Nanobody mutations at a helix-and-loop site on an actinomycete glutaredoxin

A loop glycine, offering its bare backbone for hydrogen bonding, was the most distinctive residue of this site on glutaredoxin from Actinomycetes. Nothing here was measured: every structure and binding outcome was computed.

Target sequence: MTHAEAVRAAAGGAVVVYWRKGCPFTARSRLVLGSRAREAVWVDVWADPDASAYVRSVDGGDEVVPTVVIGGRPHTNPSPRVVARALAARRR

Starting nanobody: QLQLVESGGGLVQAGGSMRLSCAASGSISNYAFGWHRQAPGKQRELVAAILYTSTDYDDSVKGRFTISRDNTKNTVYLQMNSLKVEDTAVYYCARPSAFDYEGSYWGQGTQVTVSS

Modelled complex:
Amino acid sequence: MTHAEAVRAAAGGAVVVYWRKGCPFTARSRLVLGSRAREAVWVDVWADPDASAYVRSVDGGDEVVPTVVIGGRPHTNPSPRVVARALAARRR
Amino acid sequence: QLQLVESGGGLVQAGGSMRLSCAASGSISNYAFGWHRQAPGKQRELVAAILYTSTDYDDSVKGRFTISRDNTKNTVYLQMNSLKVEDTAVYYCARPSAFDYEGSYWGQGTQVTVSS
């Protein structure tokens, strides 16, 4: 999904994960989430310049992944448990 | 606790323009915001959304409405052009809330009435 497509999802409270291919921290987060990973919106910062720009704006100029939007608010490299809890809360 | 206050609504002729404001009691930088509307007897619908510099719109308002923000004033705007009678609704701004079963933070709403 592109950053532009994720904007409405984020404003609606979706969990949006900004990631890139080959990132070990992103891979660890996917493993911890397991099947719940499908409940999040995934945006590839290497494939989307607007996504890279957003992440850099949040992370002091650096492209730090994962960066996860939870409740419309960005979180830099959050604990996978925080992401899992946010996904569970959204089901309600 | 974040407070959102909408203003700028009122009566306008079809084809006219109006700008709504949503003043936040705290920083809005990098947060996602949305404008929603609810016409009488209808469900509330998201019409415009913003995250950082990127925006998205419901098809019914694309090309006519523009969402924007001024982070120095902690304010989100909705510029509405080429207004139609069917745009008549109460307009709400909202920011989603994490880890809350109650959902988003909402303003009180502002009435927009478009006369033919």

Numbering runs sequentially along each chain, without an antibody scheme. In the starting model, the binder's CDR1 met that glycine, target G72, while CDR2 lay against the target's N-terminal helix and Y54, and CDR3 reached toward its C-terminal helix. Each candidate was made from the running best, initially the starting nanobody.

Candidate 1 combined N30D in CDR1 with L51Y in CDR2. Binder N30 had touched target V58 and made a backbone hydrogen bond to Y54, while binder L51 rested against target H3, V7 and Y54. Predicted binding was far worse than that of the running best. No reliable pose emerged, so the effects of the new charge and the larger ring could not be separated.

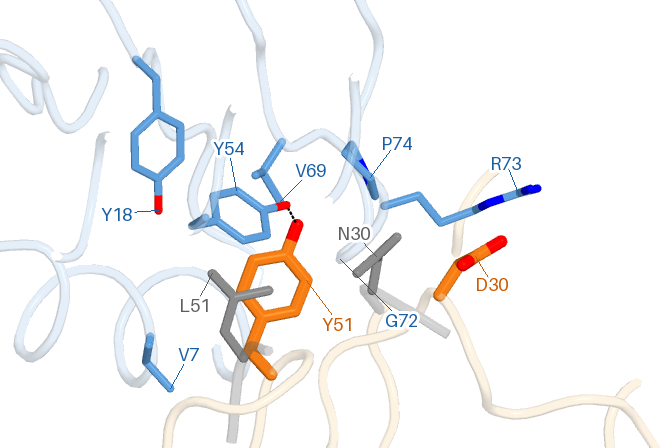
Binder mutations L51Y and N30D, with old side chains in gray, new ones in orange and target residues, including V7, Y54 and P74, in blue. Dashes in these pictures mark polar contacts in a single prediction; some don't hold up in repeat predictions, and the text doesn't count them.

Candidate 2 carried P96E in CDR3, replacing a proline that sat against target A11, G13 and G71. The mutation sharply lowered predicted affinity. The model could not place the binder with confidence. An alanine and glycine surface offers no positive side chain to a carboxylate, and losing proline may also have loosened the loop.

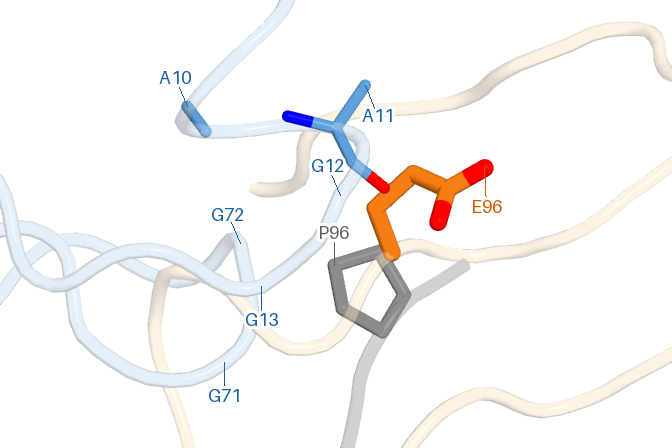
P96E laid onto the earlier design's pose, near target A11, G13 and G71.

Candidate 3 paired N30I with A32Y in CDR1. Binder N30 had contacted target Y54 and V58, while binder A32 nestled against target A10, A11 and G72, sharing a main-chain hydrogen bond with the glycine. The prediction was a severe impairment. No dependable pose was found. Tyrosine plausibly held the two backbones apart, although neither mutation was tested alone.

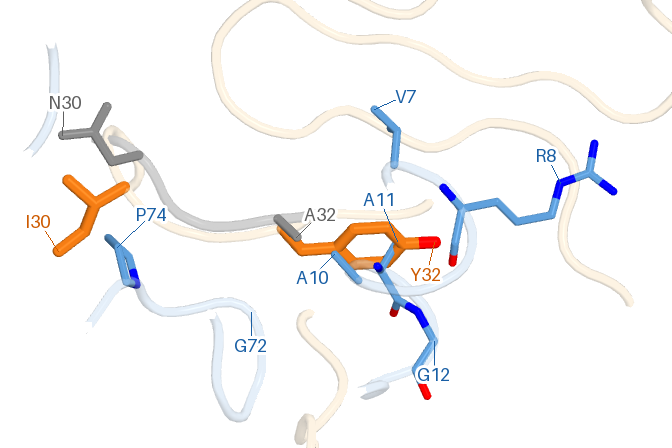
N30I and A32Y laid onto the earlier design's pose, with target A10, A11, G72 and P74.

Candidate 4 made two mutations in CDR3, R95I and P96Y. The arginine had only grazed target G71, whereas the proline covered A11, G13 and G71. The computed outcome was a steep decline in binding. The binder's placement became uncertain. Losing the compact proline was a reasonable suspect, but removing the arginine could also have mattered.

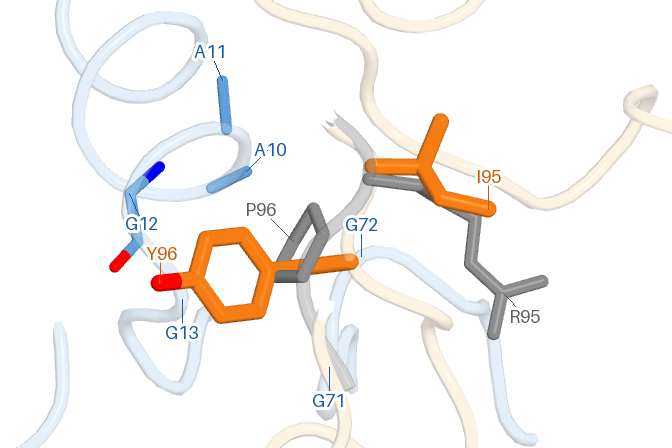
R95I and P96Y laid onto the earlier design's pose, near target A11, G13 and G71.

Candidate 5 introduced L51W alone, at the leucine touching target H3, V7 and Y54. Relative to the running best, it was predicted to be highly detrimental. There was no trustworthy pose to inspect, but a broad, rigid indole probably could not fit the space that leucine occupied.

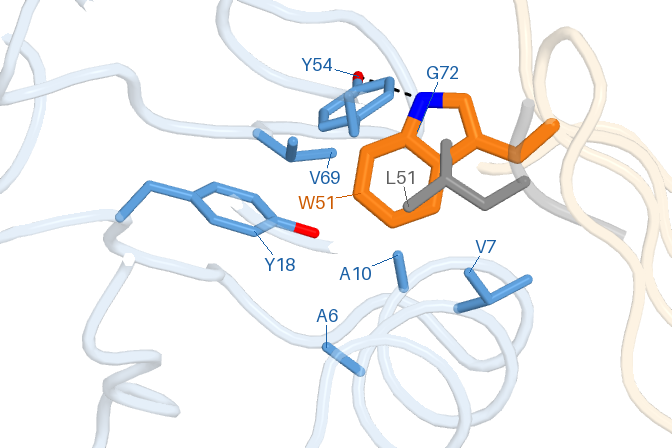
L51W among target V7, A10, Y18, Y54 and V69.

Candidate 6 exchanged the same leucine, with its contacts to target H3, V7 and Y54, for its isomer through L51I. The variant showed a large loss of predicted affinity. Isoleucine kept V7 and Y54 and touched V69 in place of H3. Since size and hydrophobicity hardly changed, the position of the branch likely mattered.

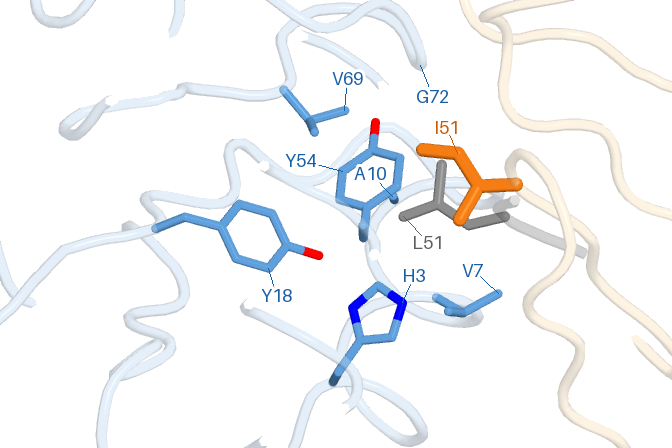
L51I with target H3, V7, Y54 and V69.

Candidate 7 carried A98D in CDR3, where alanine had leaned on target I70. Predicted binding was better than that of the running best. The aspartate formed a salt bridge with target R73, and this charge pair was presumably worth more than a methyl group's modest contact. A98D was carried forward.

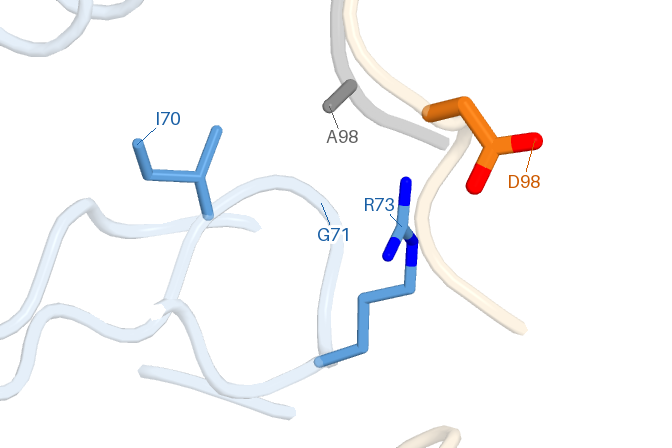
A98D beside target I70, G71 and R73.

Candidate 8 added a hydroxyl in CDR1 through F33Y, on a ring that only brushed target A11. This greatly lowered modelled affinity. Tyrosine made the same marginal contact, but elsewhere binder L51, S54 and D56 lost their packing against target V69, H3 and A4, respectively, while binder N30 gained contacts with target Y54, S57 and V58. The hydroxyl may have acted indirectly, shifting how the loops sat.

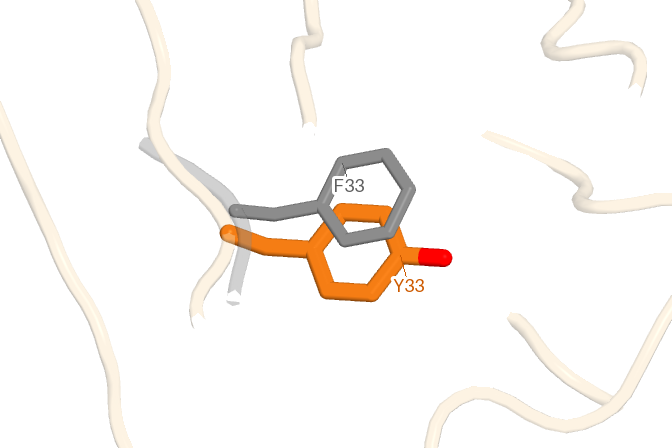
F33Y, with no target residue close enough to be drawn.

Candidate 9 made the mutation A32F, at the alanine that touched target A11 and G72 and hydrogen bonded to the G72 backbone. The model pointed to a major impairment. It gave no convincing pose. With no accompanying mutation this time, the result suggested that the close approach of the backbones left no room for a ring.

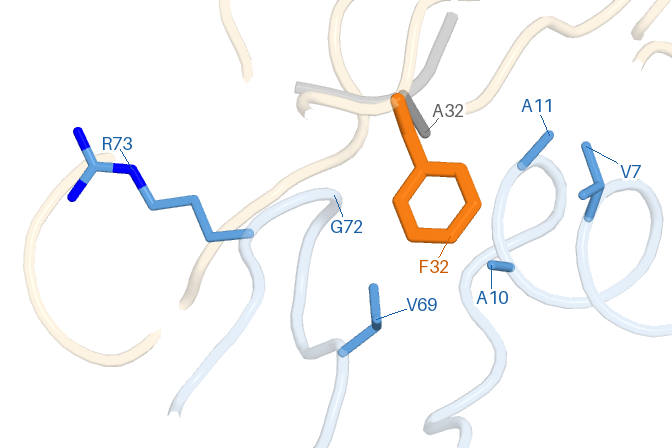
A32F near target A10, A11, G72 and R73.

Candidate 10 combined F33P in CDR1 with D58S in CDR2, replacing residues that lightly touched target A11 and R8, respectively. The expected outcome for binding was a large decline. Binder P33 made no lasting contact, and S58 still skimmed target R8. Binder A32 lost its packing and backbone bond with target G72 and picked up A10, while binder Y31 gained a hydrogen bond to target R73. Proline may have distorted the neighboring backbone, though its effect was not isolated.

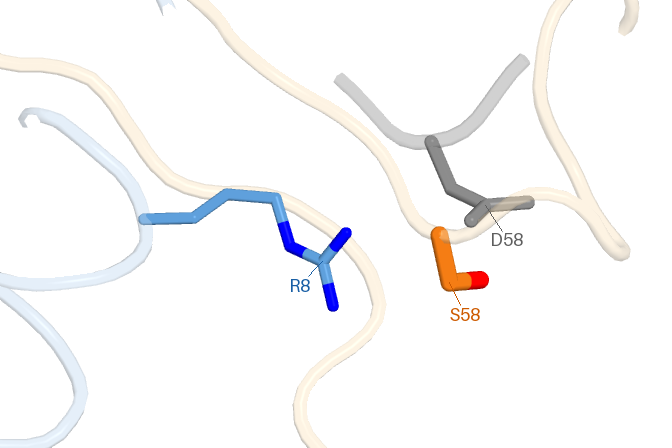
D58S beside target R8.

Candidate 11 removed a CDR2 side chain with Y52G. The tyrosine had lain against target Y54 and S57. The mutation was predicted to be beneficial relative to the running best. Glycine scarcely reached Y54, so added contact was not the explanation; it may have eased crowding or let the turn adopt a more comfortable shape. Y52G joined A98D in the running best.

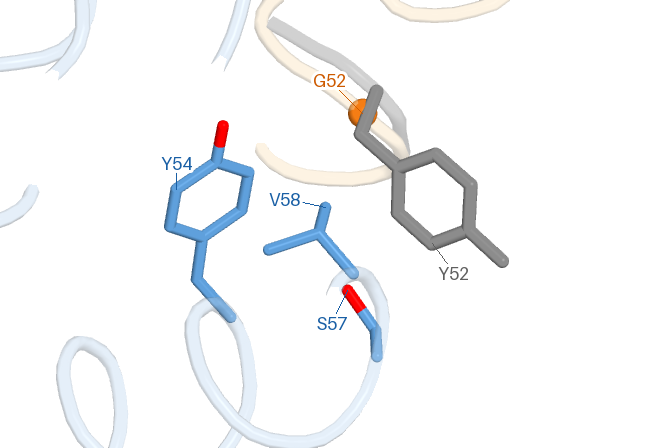
Y52G with target Y54, S57 and V58.

Candidate 12 tried L51F, at a leucine that now sat against target V7, Y54 and V69. The variant suffered a heavy loss of predicted affinity. Its pose was unresolved. Phenylalanine is amply hydrophobic, so its flat, wider shape was the likelier problem.

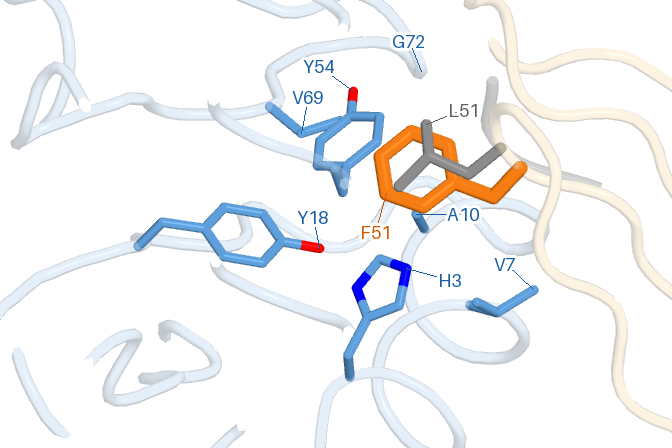
L51F among target V7, Y18, Y54 and V69.

Candidate 13 repeated L51W, now alongside A98D and Y52G, replacing the leucine's contacts with target V7, Y54 and V69. Computed binding was far worse than that of the running best. Again no reliable pose appeared. Removing the neighboring tyrosine had apparently not made room for tryptophan.

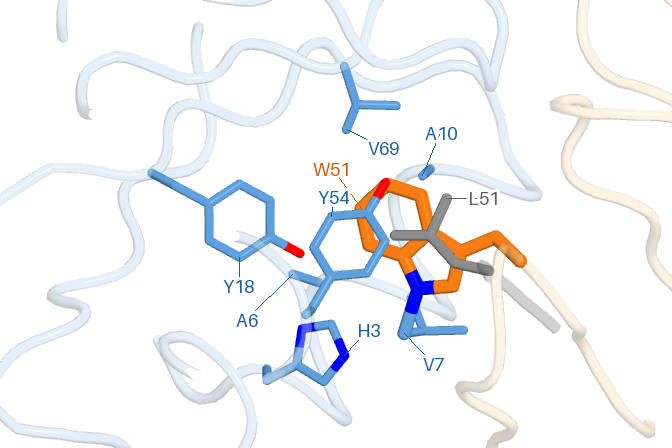
L51W with target H3, V7, Y54 and V69.

Candidate 14 paired P96W with D100M in CDR3. The proline had covered target A11, G13, G71 and G72, while the aspartate only grazed R85 and A89. Together the mutations sharply lowered predicted affinity. Tryptophan lay on target G12, G13 and G71, methionine met A86 and A89, and binder F99 lost target I70 and A86. The bulky indole may have displaced the loop, consistent with the earlier proline replacements, but methionine could have contributed.

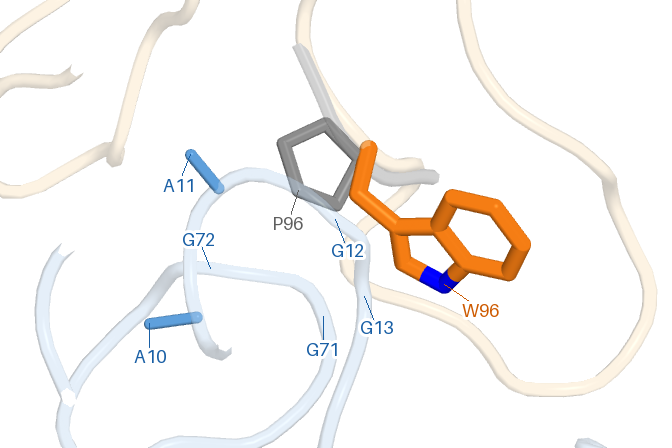
P96W near target A11, G12, G13, G71 and G72.

Candidate 15 carried F99Y, at a CDR3 ring in contact with target I70, V82 and A86. The prediction was roughly a wash, and the running best stayed as it was. Tyrosine held no consistent target contact, which suggested that this ring's packing was dispensable or that the loop could compensate.

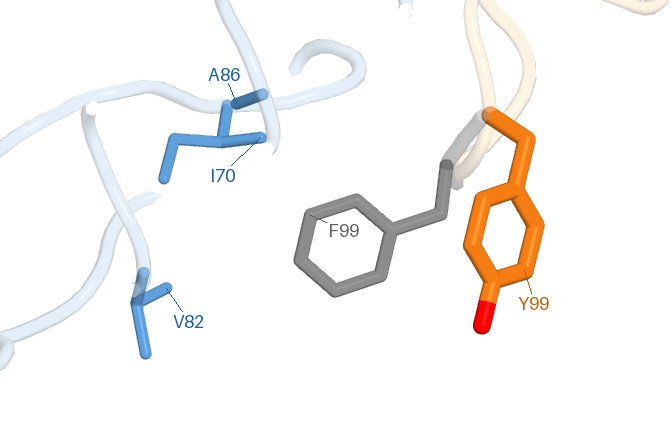
F99Y with target I70, V82 and A86.

Candidate 16 returned a ring to CDR2 through G52F, where glycine had only brushed target Y54. The modelled outcome for binding was a decline, even though phenylalanine contacted target Y54, S57 and V58. Both aromatics had now trailed glycine here, so bulk or backbone preference was a likelier cause than tyrosine's hydroxyl.

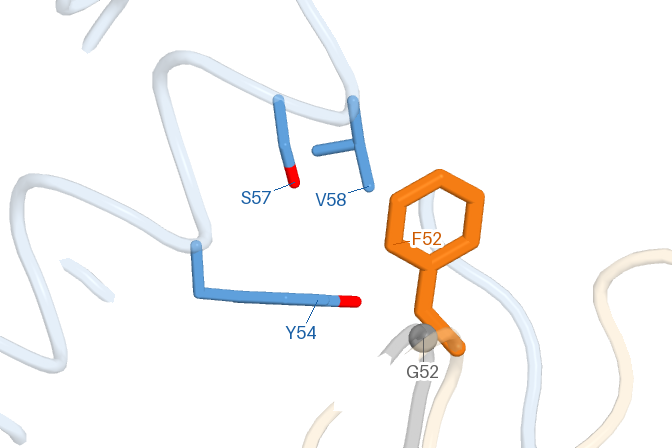
G52F beside target Y54, S57 and V58.

Candidate 17 introduced Y57W in CDR2, at a tyrosine by then in marginal contact with target R8. It was predicted to be about neutral and was not kept. Binder W57 made a backbone hydrogen bond to R8, an interaction that needs no particular side chain, so the larger ring seemed to add little.

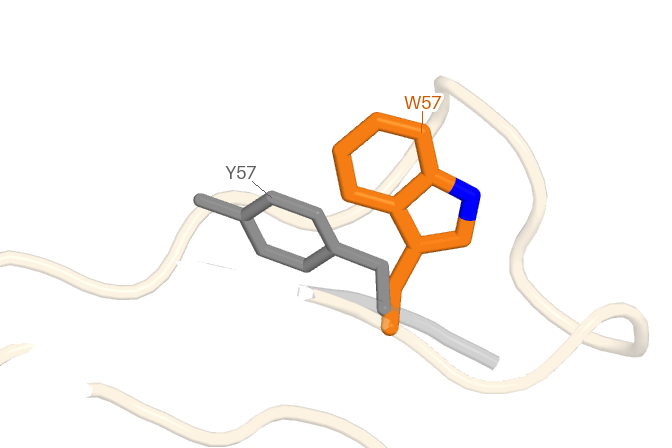
Y57W, with no target residue near enough to be drawn.

Candidate 18 made the CDR2 mutation A49E, where alanine had been tucked against target V7 and R8. The variant showed a large loss of predicted affinity. The binder could not be placed reliably. Despite the nearby arginine, glutamate was probably too long and too polar for a snug position against valine.

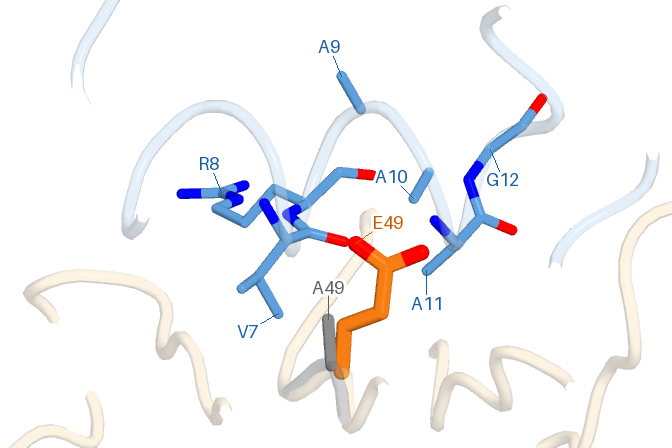
A49E laid onto the earlier design's pose, near target V7, R8 and A11.

Candidate 19 combined D56P in CDR2 with E102R in CDR3. The aspartate had rested on target A4, V7 and R8, and the glutamate had no stable contact. Predicted binding was better than that of the running best, and both mutations were kept. Proline retained the aspartate's partners, while arginine lay against target A89 and R92 and hydrogen bonded to the R92 backbone. Binder D98 gained target G71, and binder Y101 gained I70 and G71; binder A32, A49 and L51 lost target A11, R8 and V69, respectively. A stiffer CDR2, a new hold on the target's C-terminus, or both could explain the gain.

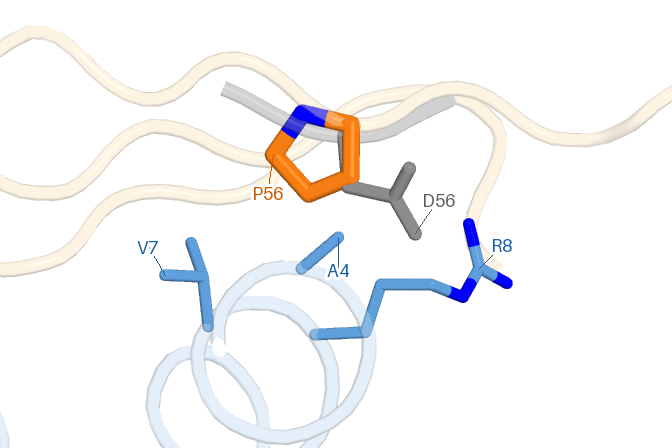
D56P against target A4, V7 and R8.

The overall best was candidate 19, which carried Y52G, D56P, A98D and E102R. It had a confidently modelled interface and was predicted to bind far better than the start.

Final sequence: QLQLVESGGGLVQAGGSMRLSCAASGSISNYAFGWHRQAPGKQRELVAAILGTSTPYDDSVKGRFTISRDNTKNTVYLQMNSLKVEDTAVYYCARPSDFDYRGSYWGQGTQVTVSS

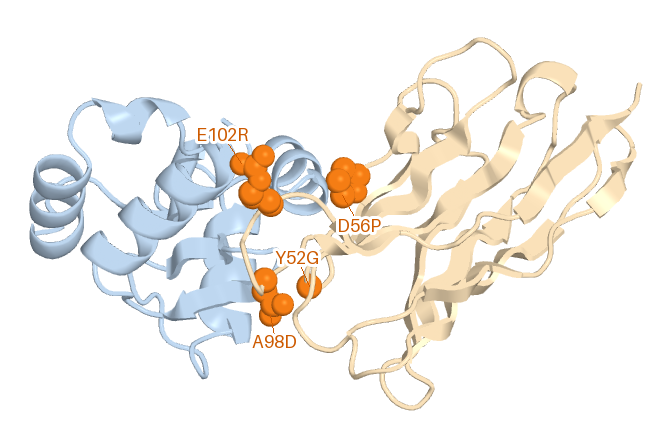
The whole final complex, with the target in pale blue, the binder in pale orange and side chains that differ from the start as orange spheres.

For this target, the predictions favored a compact, nonpolar center on the binder: A32 bonded backbone to backbone with target G72, A49 against target V7, L51 against target V7 and Y54, and P96 over the glycine-rich loops. Around that center they favored glycine at binder position 52 and an aspartate at 98 to pair with target R73. Proline at 56, on the N-terminal helix, and arginine at 102, at the C-terminus, were supported only as a pair.

The predictions argued against rings at binder positions 32 and 52, glutamate at 49, and every tested replacement of L51 or P96, including the seemingly conservative L51I. Binder F33 was also best left alone despite its minimal contact, whereas the aromatic swaps at 57 and 99 made little difference. In these models, a close fit at the center and a well-placed charge at the edge counted for more than added bulk.